User: How can a nanobody grip a site made of short strands and proline-rich loops, where much of the hydrogen-bonding capacity lies in the backbone? The target is the enamine deaminase RidA from Actinomycetota.

Target: MEPADLPPSPHTLVNPPELGPTPGFSHAVVPAPGRAVHLAGQIASGPGGTLVARDLPDQFGVALDNVVTALRACGGAPEHLVSLTIYTTDVPGYRSAAREIGRAYRARLGRHYPAMALLGVTDLFEPGALVELVGAAVIPDSGPGGTSA

Starting nanobody: DVQLVESGGGLVQAGGSLRVSCAASGRTLSNYVVGWFRQAPGKEREFVAAILFRIGITYYADSVKGRFTISRDSAKNTVYLQMNSLKPEDTAVYYCAAHNAGNAGNYGNEEDYDYWGQGTQVTVSS

Modelled complex:
């Protein structure tokens, strides 16, 4: 799976030297002026509303596809994400599959790393769901880097 | 692509002041981090200061806080480093660097900067 080739985000990604390295996220994002988009949590559900993947890396990929689909329906693009929170029922499984999950991530978001957290939870609402992604974005009012045509 | 040209280096006595400039061409610096780094003879290059060009927030290495001020002039697409109370240990080649702030990066880490000037020499005599 090839990484997505996204333009640079229109937002300002801030990583202070005083905070440690940021492998795969940014410490803060200061959005460009624009419209805020609050995305519902997404799991690996297909168009019929049922889970369509079993293992954690495949569920992550489908869930992230659903985040991007919801954002595009608002007129946004993946580089407009300002935050992405990852909830999983299986933190050890996530660590074990980090490279495969990283490939799924880069296939959709390339090198765009919004403000992110990964958190373990006891359970997710949908039976069989292993991961749920909650995103937020700002669609900028104008500009060359992925704004309106 | 961004091209960066430093200017304003020179010889100054300890306690004196000097302003170096970084003029950018090719693209505006609108959503860039612009950093100053310096390298003394026989030493590794070190972070000095950075400015987030769009929003004007500034950062400084501990060794220069209170003595150096980084600023920007959007109309001239230029970043300045005002160096006051200069010490002999400030002697170095000063490099300007730029990184698109829409890409992930640590503004204190030289490896995260994509574009570099050729440097300007600052020499502080005792």

Model: It has to match exposed backbone groups while fitting against small nonpolar surfaces. All structures and outcomes here come from computed models of the complex, not from measurement. Numbering is sequential along each chain, with no antibody scheme.

Initially, the binder's CDR3 runs along target P8 to P17, bonding to the backbone of S9, L13 and N15. Its CDR1 reaches target P10 to T12, and CDR2 reaches T12, V30 and P31. Each trial is compared with the parent sequence, the best design so far.

User: What do N to H at position 100 and A to H at 104 do in CDR3?

Model: Predicted binding is reduced, so neither is kept. Position 100 rests on target P8 either way. H104 keeps alanine's contact with target Y113 and adds hydrogen bonds to T22 and the F25 backbone. However, binder N31 loses its bonds to target P10, H11 and T12, which may outweigh that gain.

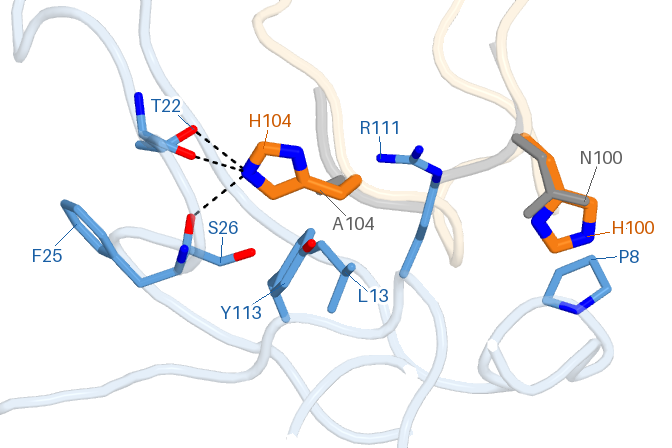
N to H at 100 and A to H at 104 near target P8, T22, F25 and Y113, with old side chains gray, new ones orange and target residues blue. The close-ups each come from a single predicted structure, whose polar contacts are dashed; the text counts only contacts that most of the models share.

User: And A to H at 104 with G to K at 105?

Model: Predicted binding is essentially unchanged, and the parent sequence stays. H104 again bonds to target T22 and F25, but K105 loses glycine's backbone bond to N15 and finds no lasting partner. Gains and losses may cancel.

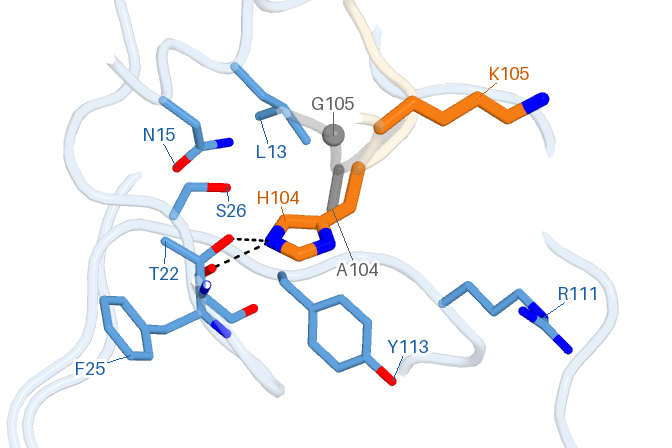
A to H at 104 and G to K at 105 near target N15, T22 and F25.

User: What about L to I at position 52, N to H at 100, A to H at 104 and N to H at 106?

Model: This set is expected to help, and all four enter the parent sequence. In CDR2, I52 sits against target T12, which leucine only grazed. H106 replaces glancing contacts with packing on target P17 and bonds to the P16 and L19 backbone, while binder F47 and Y59 settle against the prolines. H100 and H104 behave as in the first trial, and N31 again lets go. The swaps at 52 and 106 therefore make the difference, though their shares cannot be separated.

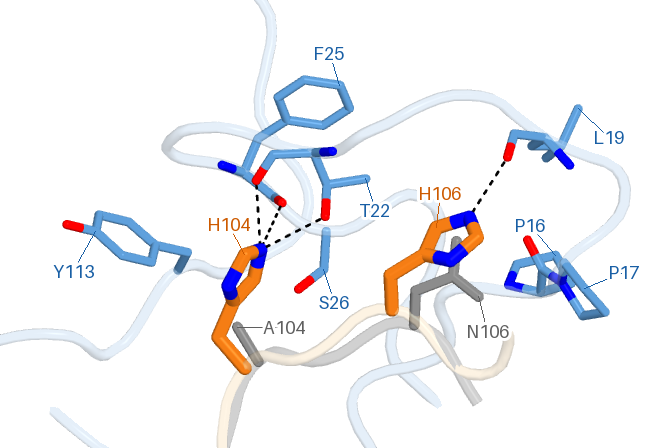
A to H at 104 and N to H at 106 near target P16, P17, L19 and T22.

User: How do I to V at position 55 and G to H at 102 fare?

Model: They are expected to hurt badly and are dropped. No reliable binding arrangement emerges, so the new contacts are unknown. Binder I55 lay against target V30, and G102 paired with the S9 backbone. Histidine may crowd that pairing, but either swap could be responsible.

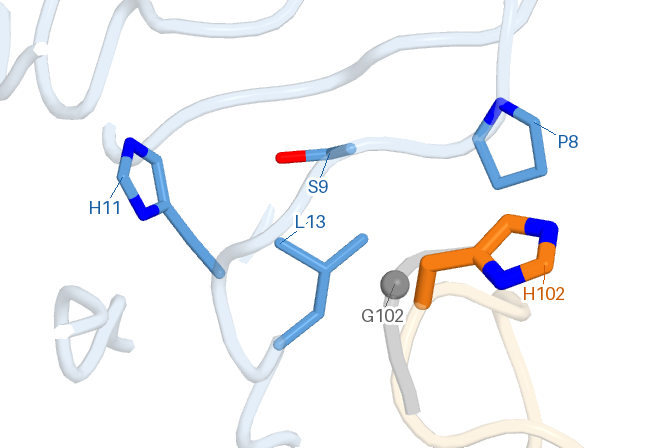
G to H at 102 near target P8, S9 and H11.

User: What happens with Y to H at position 59?

Model: Predicted binding is sharply reduced, so tyrosine stays. Its ring covers target P16 and P17, whereas histidine makes no lasting contact. The binder shifts, F47 leaves target P17, and H106 loses its backbone bonds. Prolines stack well on aromatic faces, and the smaller, more polar ring is probably a poor substitute.

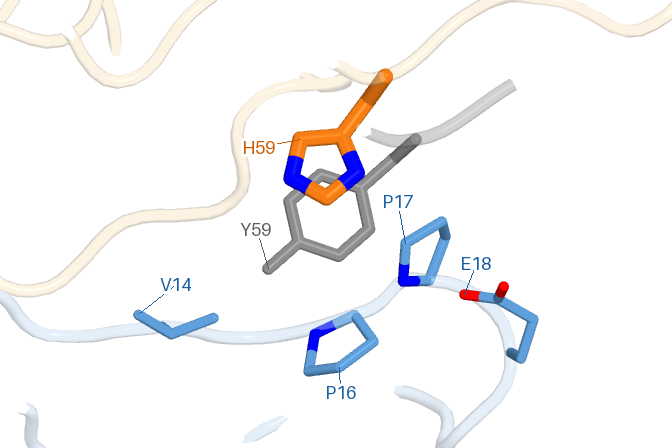
Y to H at 59 near target P16 and P17.

User: And N to V at position 103?

Model: Predicted binding is about the same, and asparagine remains. Both side chains lean on target P8, suggesting that the amide is dispensable.

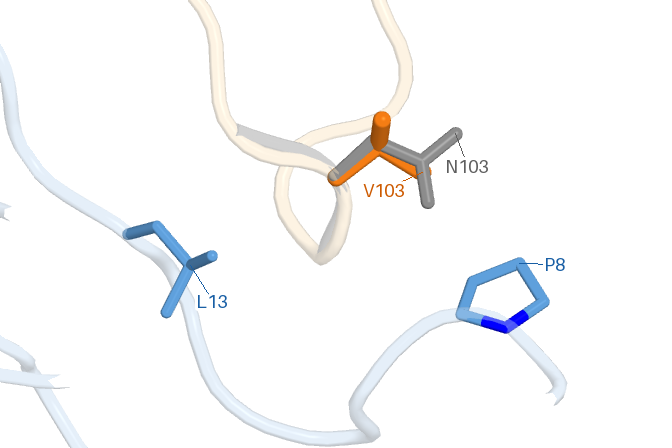
N to V at 103 near target P8 and L13.

User: Suppose a trial combines I to Q at position 55, Y to I at 59, H to F at 104 and H to W at 106.

Model: Predicted binding is greatly reduced, and none is kept. The complex is too uncertain to read contacts from. The swaps replace residues that touched target V30, P16 and P17, along with both histidines that bonded to the target's loops, so no single cause stands out.

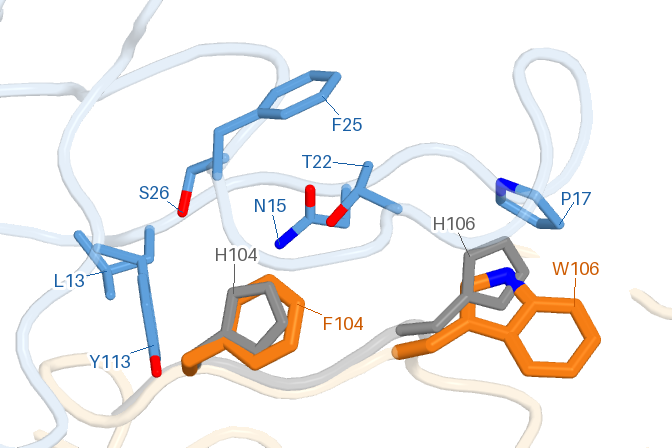
H to F at 104 and H to W at 106 near target P17, T22 and F25.

User: What does I to L at position 55 do?

Model: It improves predicted binding and joins the parent sequence. Leucine keeps the contact with target V30 and also reaches T12. Branching farther from the backbone may suit this strand surface better.

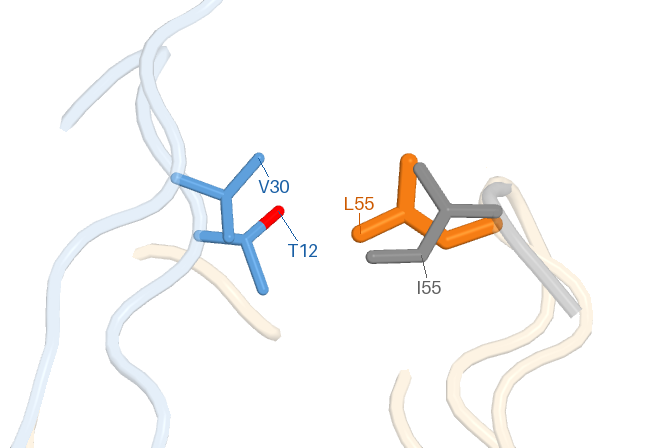
I to L at 55 near target T12 and V30.

User: And H to G at position 104?

Model: That is expected to hurt severely, so histidine stays. Glycine gives up the bonds to target T22 and F25 and the packing on Y113, merely brushing L13 and N15. Binder H106 also loses its bond to target P16. In this parent sequence, H104 appears to anchor CDR3.

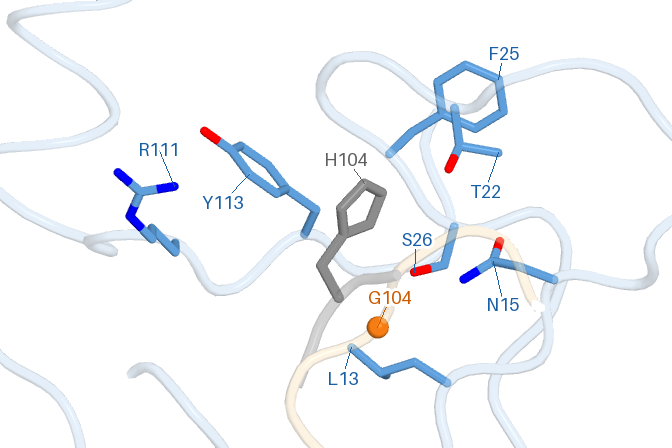
H to G at 104 near target T22, F25 and Y113.

User: What about G to S at position 102, N to H at 103, G to S at 105 and G to Q at 108?

Model: Predicted binding is much reduced, and all are discarded. S102 still bonds to target S9, but H103 leaves P8, S105 loses the bond to N15, and Q108 only skims P17, as glycine did. Replacing three glycines may distort the loop, though no swap is isolated.

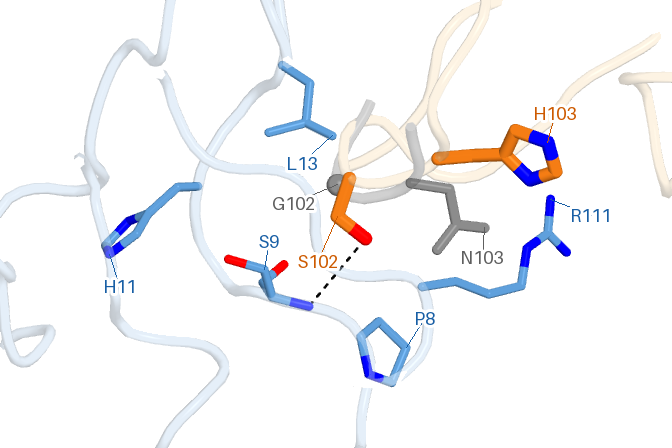
G to S at 102 and N to H at 103 near target P8, S9 and L13.

User: How does Y to E at position 59 fare?

Model: A large reduction in binding is predicted, and tyrosine stays. Glutamate touches target P17 but loses P16 and brings negative charge close to E18. Binder F47 and H106 lose contacts as they did with histidine here, so the missing tyrosine ring is the likely shared cause, perhaps compounded by repulsion.

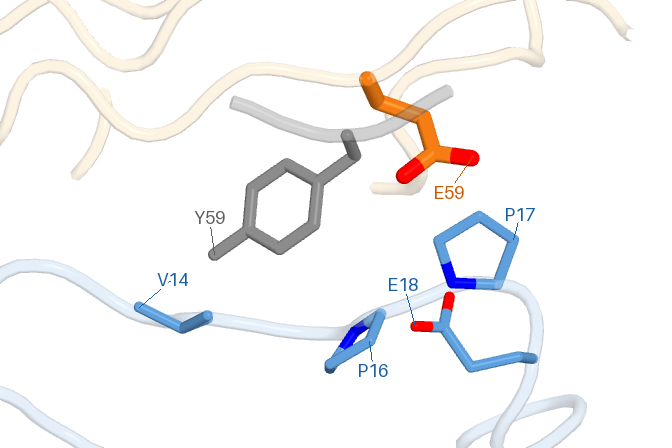
Y to E at 59 near target P16, P17 and E18.

User: And G to P at position 102?

Model: It is expected to hurt greatly and is dropped, with no trustworthy complex to inspect. Proline restricts the backbone and lacks an amide hydrogen, and either could disrupt glycine's pairing with target S9.

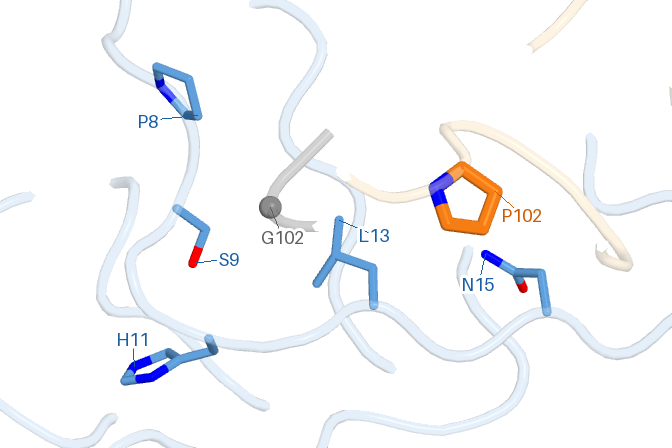
G to P at 102, overlaid on the parent sequence's pose, near target P8, S9 and H11.

User: What about H to Y at position 99 and Y to M at 107?

Model: Predicted binding is improved, and both are carried forward. Neither residue at 99 holds a steady target contact. M107 keeps the backbone pairing and packing with target N15 and reaches P17, giving up tyrosine's contacts with L13, V14 and P16. Binder I52 gains target V14 and H106 gains N15, while L55 leaves T12. Flexible methionine may let its neighbours settle, but an indirect effect of Y99 is also possible.

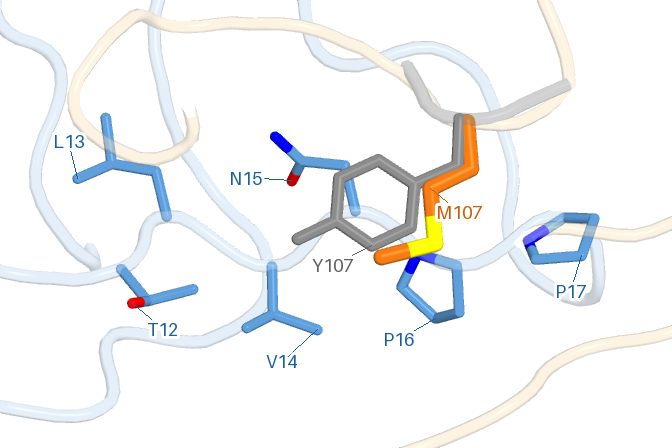
Y to M at 107 near target V14, N15, P16 and P17.

User: And V to A at position 33, H to D at 100, H to A at 104 and H to N at 106?

Model: Together they reduce predicted binding and are set aside. Position 33, in CDR1, stays clear of the target, and D100 still meets P8. A104 retains only target Y113, while N106 bonds to P16 but loses L19, G20 and the packing on N15 and P17. Binder N31 regains bonds to target H11 and T12, apparently too little to compensate.

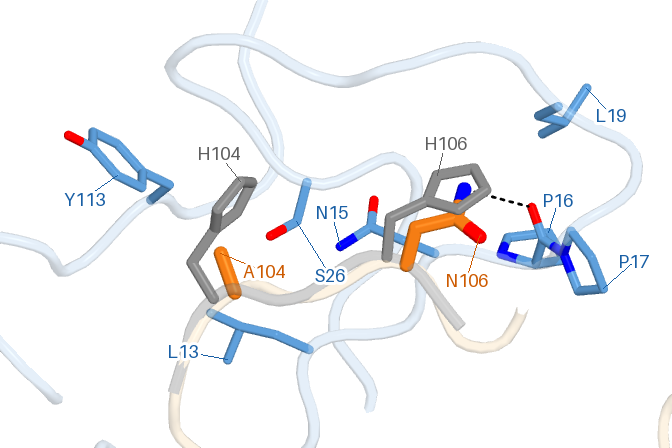
H to A at 104 and H to N at 106 near target P16, L19 and Y113.

User: What do A to L at position 101 and N to H at 103 do?

Model: They are expected to hurt heavily, and neither is kept. L101 preserves the backbone pairing with target L13 and adds packing on T12, while H103 still rests on P8. These contacts do not explain the loss.

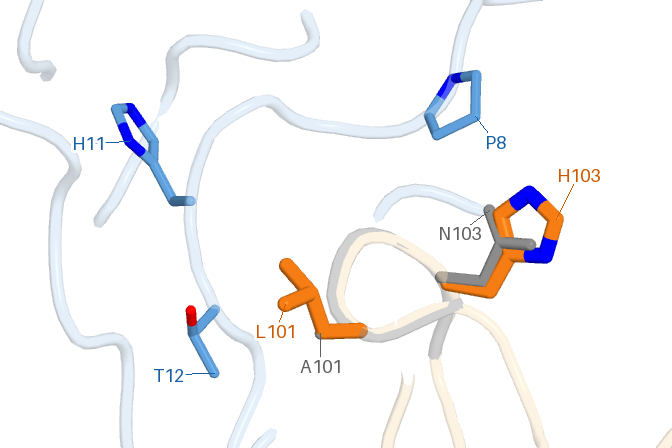
A to L at 101 and N to H at 103 near target P8 and T12.

User: Which design is best overall, and what does this target want?

Model: The best has far stronger predicted binding than the start and a confidently modelled interface. It carries I52, L55, Y99, H100, H104, H106 and M107.

Final nanobody: DVQLVESGGGLVQAGGSLRVSCAASGRTLSNYVVGWFRQAPGKEREFVAAIIFRLGITYYADSVKGRFTISRDSAKNTVYLQMNSLKPEDTAVYYCAAYHAGNHGHMGNEEDYDYWGQGTQVTVSS

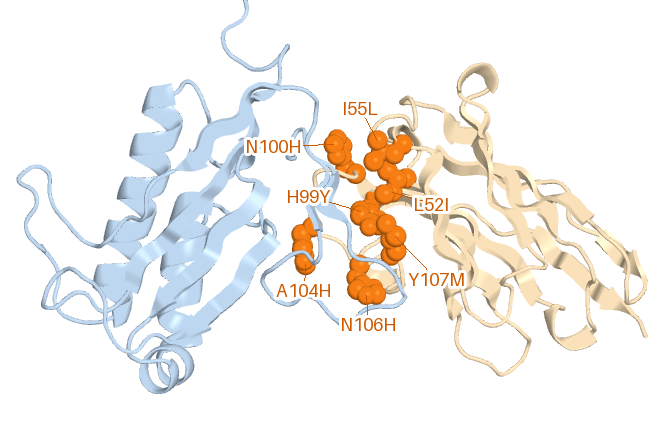
The whole final complex, with the target pale blue, the binder pale orange and side chains that differ from the start as orange spheres.

The predictions favor a CDR3 that pairs with the target backbone at S9, L13 and N15, using small G102, A101 and G105, plus M107. They favor histidines that both pack and hydrogen-bond, with binder H104 at target T22, F25 and Y113, and H106 along N15 to G20. Target P16 and P17 suit the aromatic binder Y59, supported by F47, while target T12, V14 and V30 suit aliphatic I52 and L55. Binder position 103 accepts asparagine or valine against target P8.

The predictions disfavor histidine or glutamate at 59, glycine at 104 and proline at 102. Larger side chains at 101, 102 and 105, or histidine at 103, also look risky, though that evidence comes from combined swaps.